Nanobody design against a Capnocytophaga cupin

The starting design was a 119-residue nanobody (VHH), modelled with its CDR loops against strands and neighbouring loops of a cupin from Capnocytophaga. Residues are numbered sequentially along each chain, not by an antibody scheme.

Target: MMTASMLKDVTYKDDKPNVEVILETEFTKEVRIAFKEGQIMKRHKAPRAIVVQVLEGKINFEVGETIYQLNKGDFITLKATIVHELKALENSVVRLSLSKYETQEIEKSKK

Starting nanobody: EVQLVESGGGLVQPGGSLRLSCAASGFDVDLYDMSWVRQAPGKGLEWVSYIAFLTNDKNYADSVKGRFTISRDNSKNTLYLQMNSLRAEDTASYYCARVDSNPGSADVWGQGTLVTVSS

In CDR1, D28 formed a salt bridge with target R48, D30 lay against target P47, and the L31 backbone hydrogen-bonded to target K29. In CDR2, F53 rested on target V21, K29 and L98, L54 on target M41 and L96, and T55 on target V19, while D57 paired with target K16. S101 in CDR3 touched target V21.

All structures and outcomes here were computed, and none was confirmed by experiment. Each step mutated the best nanobody so far, called the parent sequence.

Step 1 was L31I/Y32F/S101D. L31 lay against target P47 and R48, Y32 grazed target E24 and K29, and S101 touched target V21. The variant was predicted to bind more weakly than the parent sequence and was dropped. It had no reliable pose, leaving the cause unclear.

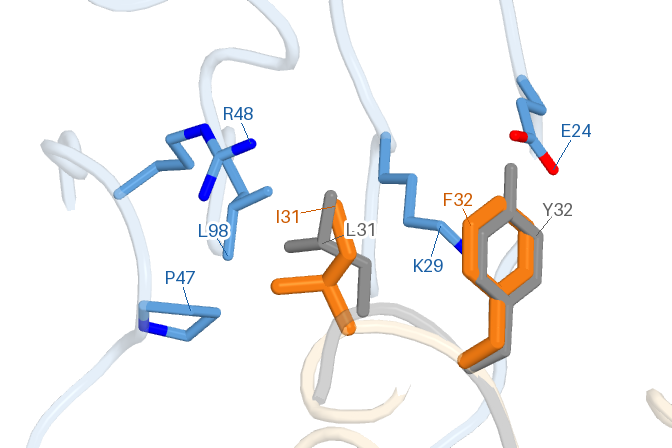
L31I/Y32F laid onto the parent pose near target K29, P47 and R48, with old side chains gray, new ones orange and target residues blue. Only one of the repeated predictions is pictured each time, with dashes for its possible hydrogen bonds; the text goes by what most predictions agree on, which may be fewer bonds.

Step 2, Y32N/D100N, changed the tyrosine grazing target E24 and K29 and an aspartate with no steady contact. With these mutations, predicted binding improved, and both were kept. N32 only brushed target K29 and N100 made no steady contact. D30 gained a salt bridge to target R48 while D57 lost its own to target K16, so any benefit may have been indirect.

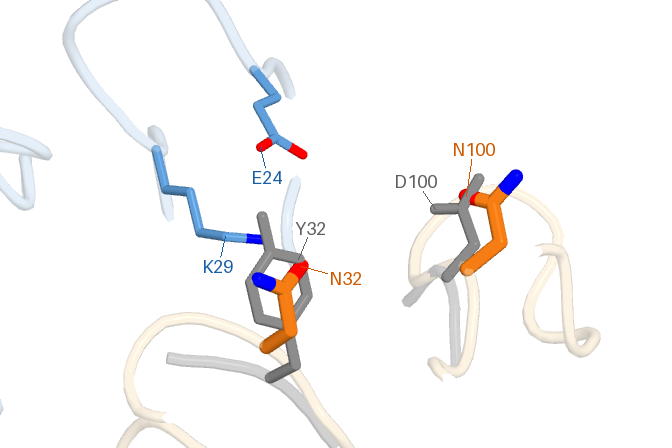
Y32N/D100N with target E24 and K29.

Step 3 was D57Y/S101H. D57 now had no steady partner, and S101 barely reached target V21. Following the mutations, the complex showed greatly impaired predicted binding, and they were discarded. No dependable pose emerged to explain why.

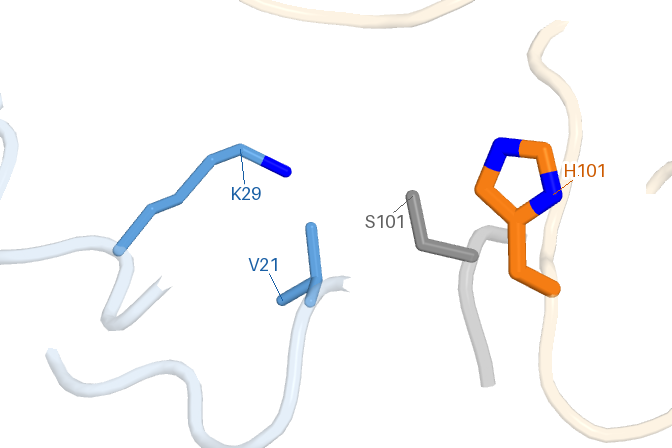
S101H laid onto the parent pose near target V21 and K29.

Step 4, L54Y/T55K, replaced the leucine resting on target M41 and L96 and the threonine skimming target M41. The modelled variant seemed to bind far less strongly than the parent sequence and was dropped. Its placement was uncertain, but a bulky, partly polar ring may fit poorly on that hydrophobic patch.

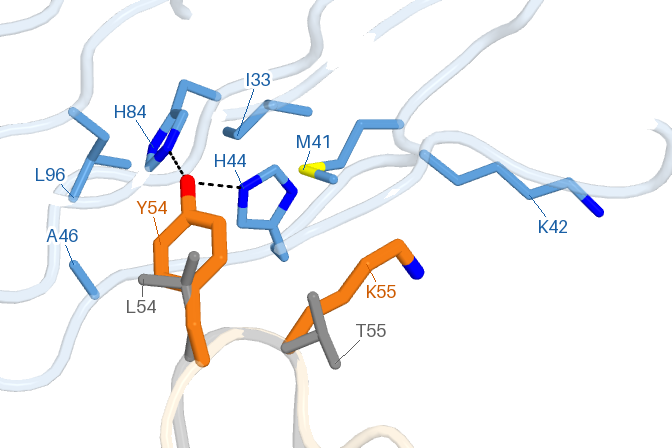
L54Y/T55K with target M41, H44 and L96.

Step 5 was D30V/D57Y. D30 touched target P47 and paired with target R48, while D57 was unengaged. Predicted binding was far weaker, so the parent sequence stayed. Valine cannot form the salt bridge, though without a trustworthy pose neither mutation could be blamed.

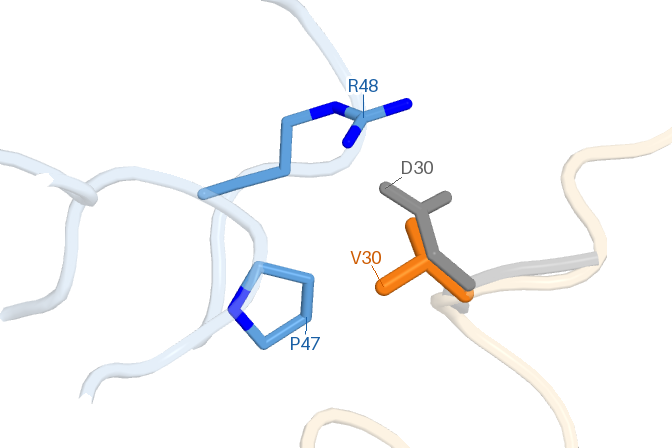
D30V laid onto the parent pose near target P47 and R48.

Step 6, D57Y/P103T, changed residues with no steady target contact. When they were introduced, computed binding improved, and both were carried forward. Y57 lay against target K42 and hydrogen-bonded to its backbone, plausibly because tyrosine reaches farther than aspartate. T103 stayed unengaged, but neighbouring N102 gained a hydrogen bond to the target V21 backbone, so either mutation could have contributed.

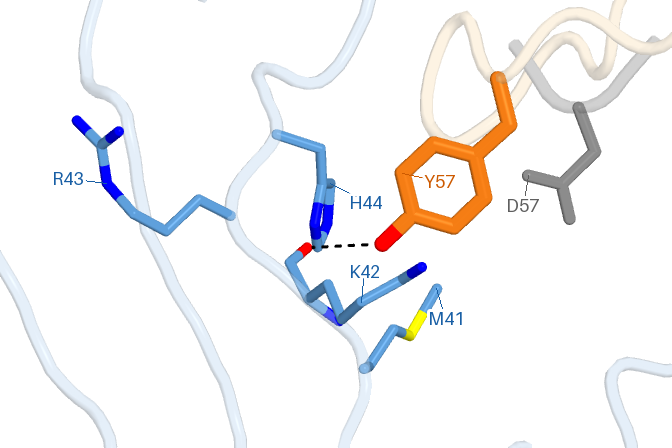
D57Y with target M41, K42, R43 and H44.

Step 7 was D30V/N32Y/V99I. D30 paired with target R48 but sat near the like charge of target E102, N32 brushed target K29, and V99 had no steady contact. Predicted binding was greatly impaired, and the variant was dropped. V30 met target P47 and Y32 hydrogen-bonded to target E24 and K100, but the pose shifted. L54 left target L96, T55 left target H44, and Y57 lost its bond to target K42, suggesting that CDR2 paid for the new contacts.

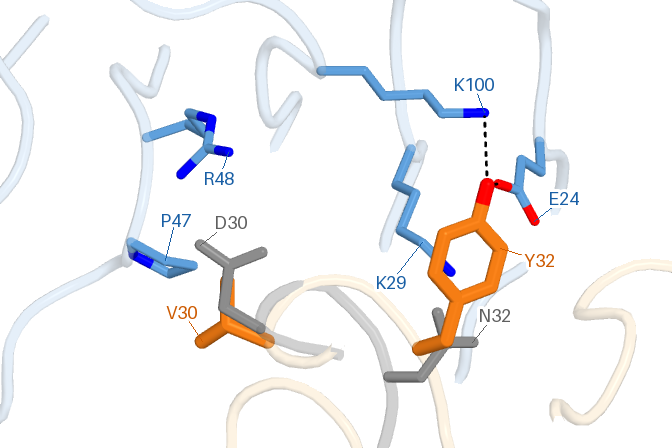
D30V/N32Y with target E24, P47, R48 and K100.

Step 8 tried D30V/N32Y alone, again replacing the partner of target R48 and the residue beside target K29. The variant appeared to bind far less strongly in the prediction and was discarded. No pose was convincing, but the pair evidently did not need V99I to fare badly.

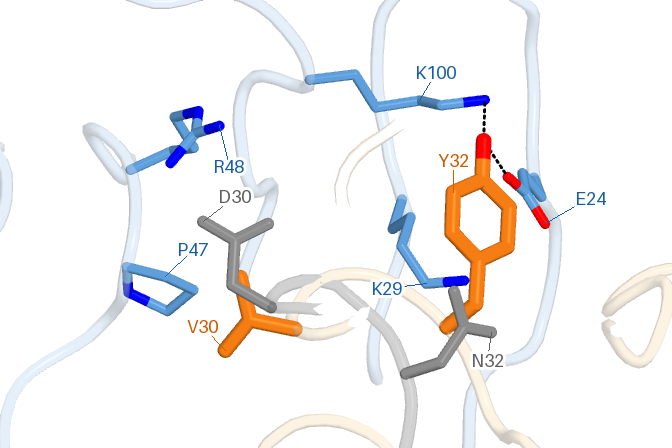
D30V/N32Y with target E24, K29, P47 and R48.

Step 9 was N32Y/A52N. N32 brushed target K29, and A52 had no steady contact. Against the parent sequence, predicted binding was much weaker, and neither mutation was kept. Y32 only skimmed target E24, K29 and K100, and N52 found no partner. The likely cost was again in CDR2, where T55 left target H44 and Y57 lost its bond to target K42.

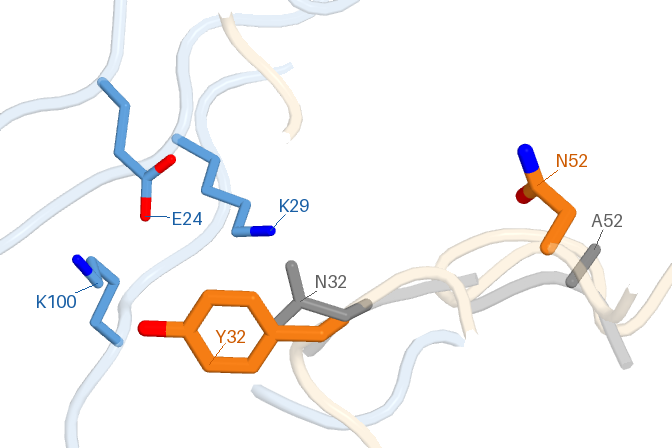
N32Y/A52N with target E24, K29 and K100.

Step 10 was L31P/L54R/Y57F. L31 bonded to target K29 through its backbone, L54 covered target M41 and L96, and Y57 bonded to target K42. With these mutations, computed binding declined steeply, and the parent sequence stood. The pose was unresolved. Proline constrains the backbone, arginine brings charge to a hydrophobic patch, and phenylalanine lacks the hydroxyl, so each could have hurt.

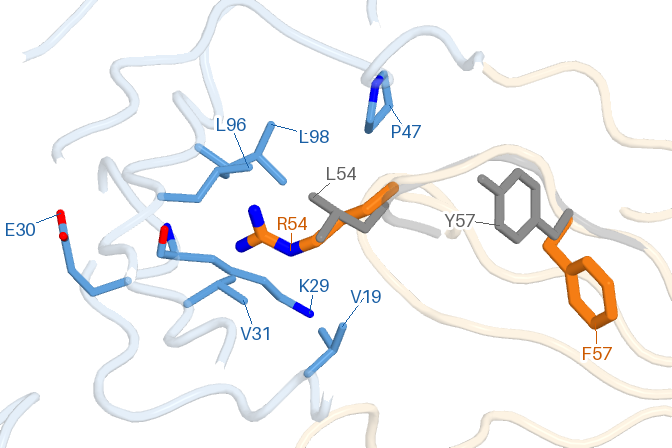
L54R/Y57F laid onto the parent pose near target V31, L96 and L98.

Step 11 was D30V/A52N/S101H. D30 sat between target R48 and E102, A52 was unengaged, and S101 barely reached target V21. The complex showed improved predicted binding, and this became the parent sequence. V30 rested on target P47, N52 made no steady contact, and H101 lay against target V19 and hydrogen-bonded to its backbone. L31 gained target L98, F53 gained target V31, and framework N74 bonded to target E102, although Y57 lost its backbone bond. Each mutation had appeared in a losing variant, so the benefit probably depended on context.

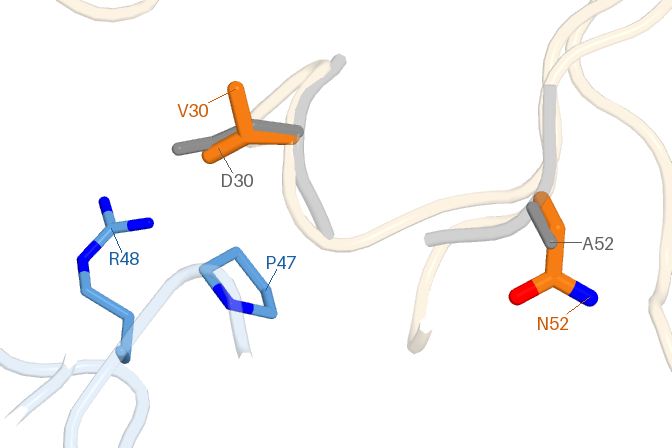
D30V/A52N with target P47 and R48.

Step 12, N32Y/N56G/D107E, changed the asparagine brushing target K29 and residues with no steady contact. The variant was predicted to bind more strongly than the parent sequence and replaced it. Y32 lay against target E24 and K29 and hydrogen-bonded to the glutamate, while G56 and E107 stayed unengaged. Y57 now bonded to the backbones of target K42 and R43. Glycine's flexibility may have let CDR2 stay seated alongside Y32, though no variant isolated this.

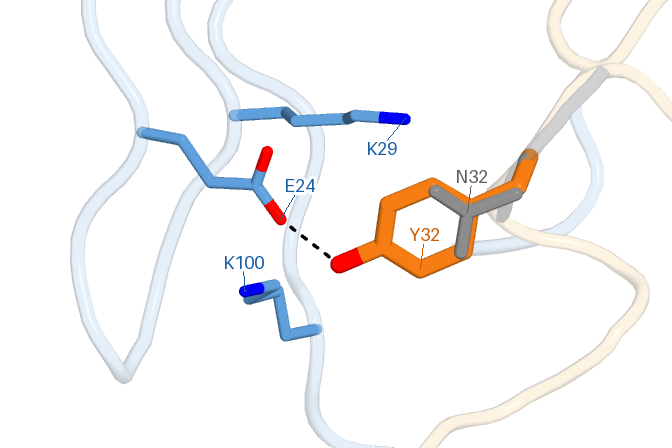
N32Y with target E24, K29 and K100.

Step 13 was V30D/Y57E/H101S. V30 touched target P47, Y57 held the target loop from K42 to H44, and H101 bonded to target V19. The variant was predicted to bind more weakly and was dropped. D30 regained the salt bridge to target R48, along with the nearby like charge of target E102. E57 had no steady contact and S101 only grazed target V21, so the lost backbone bonds probably outweighed the salt bridge.

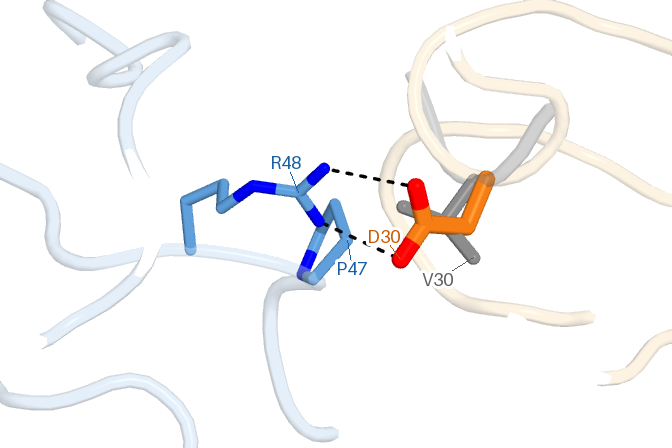
V30D with target P47 and R48.

Step 14 was F53Y/L54E. F53 rested on target V21, K29, V31 and L98, and L54 on target M41 and L96. Once these were introduced, predicted binding fell sharply, and they were discarded. Y53 lost target V21 and V31, and E54 lost target L96. Polar groups probably suited this hydrophobic surface poorly.

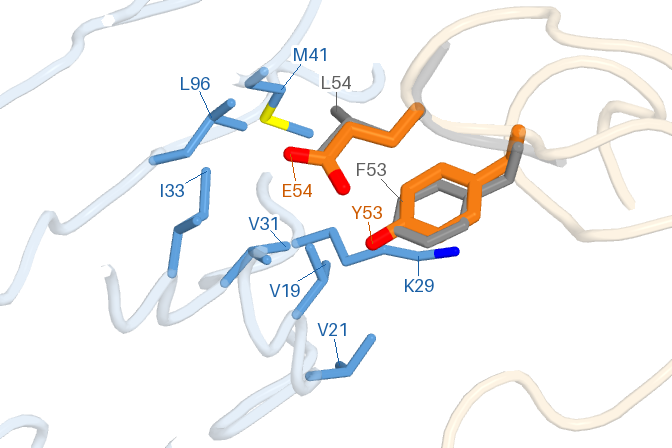
F53Y/L54E with target V21, V31, M41 and L96.

Step 15 was F53Y/T55N/N102E. F53 covered the patch around target V31, T55 touched target H44, and N102 bonded to the target V21 backbone. Computed binding was severely impaired, and the parent sequence stayed. No reliable pose was found, though the result was consistent with a hydroxyl being unwelcome at binder position 53.

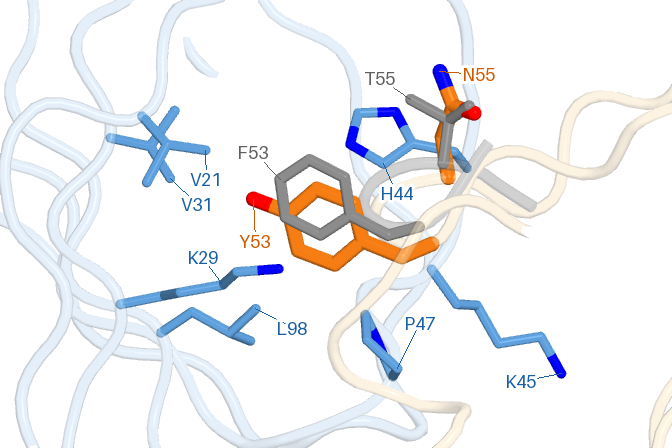
F53Y/T55N laid onto the parent pose near target V21, V31 and H44.

Step 16 was D28N/V99I/H101A. D28 paired with target R48, V99 was unengaged, and H101 bonded to target V19. The modelled variant seemed to bind less strongly and was not kept. N28 only skimmed target R48 and K100, I99 made no steady contact, and A101 barely reached target V21. Losing the salt bridge, the histidine's bond or both likely explained the decline.

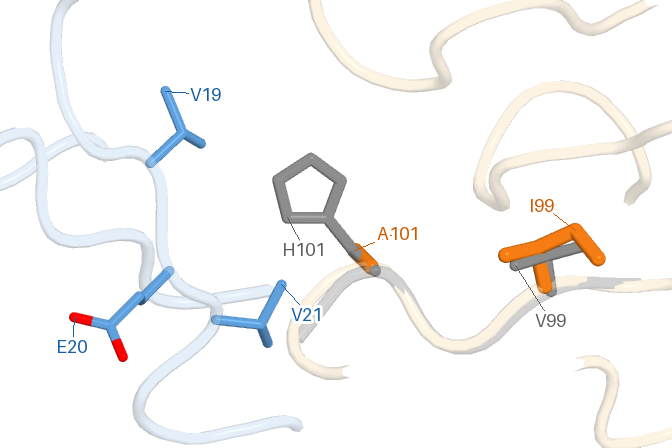
V99I/H101A with target V19, E20 and V21.

Step 17 was L31Y/Y32F/N102Y. L31 lay against target L98 and K100, Y32 bonded to target E24, and N102 bonded to target V21. Predicted binding was far weaker than for the parent sequence, which remained. The pose was uncertain, but the lost hydroxyl or crowding by the new rings could have been responsible.

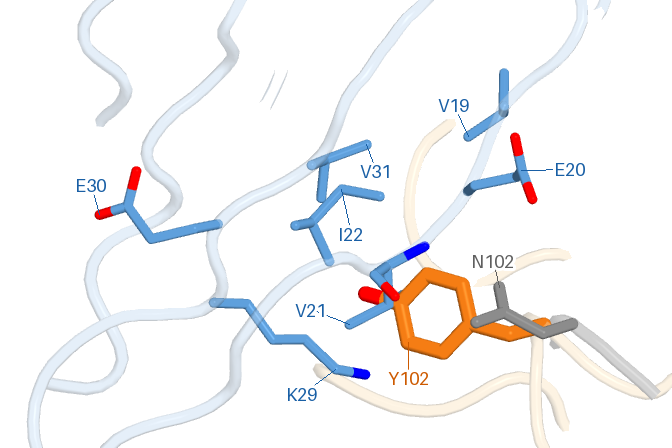
N102Y laid onto the parent pose near target E20, V21 and I22.

Step 18, T55S/H101L, altered the residues against target H44 and V19, respectively. With the pair in place, computed binding declined greatly, and it was dropped. S55 barely reached target H44, and F53 lost target V31. L101 rested on target V19 and V21 without the hydrogen bond, suggesting that hydrophobic contact might not substitute for histidine.

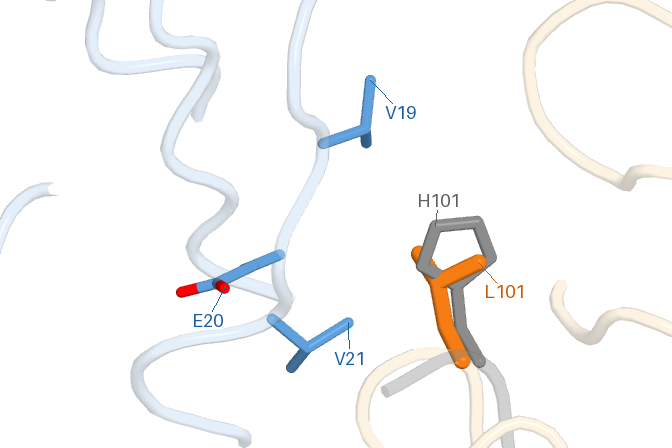
H101L with target V19, E20 and V21.

Step 19 was D28S/L31I/L54R, replacing the partner of target R48 and the leucines on target L98 and K100 and on target M41 and L96. Predicted binding was greatly impaired, and the variant was discarded. No credible pose emerged, but removing a salt bridge and putting charge on the hydrophobic patch were plausible causes.

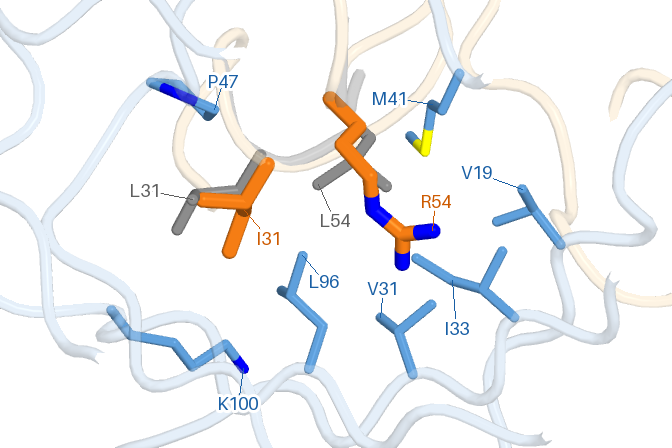
L31I/L54R laid onto the parent pose near target M41, L96 and K100.

The best design came from step 12. It had a confidently modelled interface and was predicted to bind far better than the start. It carried D30V/A52N/N56G/D57Y/D100N/S101H/P103T/D107E, with position 32 back at tyrosine.

Final nanobody: EVQLVESGGGLVQPGGSLRLSCAASGFDVVLYDMSWVRQAPGKGLEWVSYINFLTGYKNYADSVKGRFTISRDNSKNTLYLQMNSLRAEDTASYYCARVNHNTGSAEVWGQGTLVTVSS

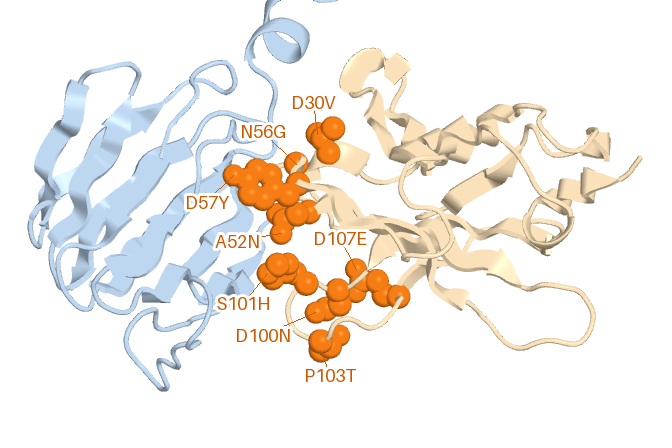
The whole final complex, with the target pale blue, the nanobody pale orange and side chains differing from the start as orange spheres.

The predictions favored a hydrophobic centre, with binder F53 on target V21, V31 and L98, L54 on target M41 and L96, and L31 on target L98 and K100. Around it, they favored polar side chains that reached the target backbone: Y57 to target K42 and R43, H101 to target V19, and N102 to target V21. The rim was completed by acidic D28 at target R48, small nonpolar V30 at target P47, T55 at target H44, Y32 at target E24, and framework N74 at target R48 and E102.

The predictions disfavored variants with charged or hydroxyl-bearing residues at binder positions 53 and 54, replacements for L31, and changes that removed the hydrogen bonding of H101 or N102 or the charge of D28. Mutations always came in groups, so these preferences are inferences. V30, Y32, Y57 and H101 were favored only in some combinations, and so are best judged by whether the rest of the modelled interface stays in place.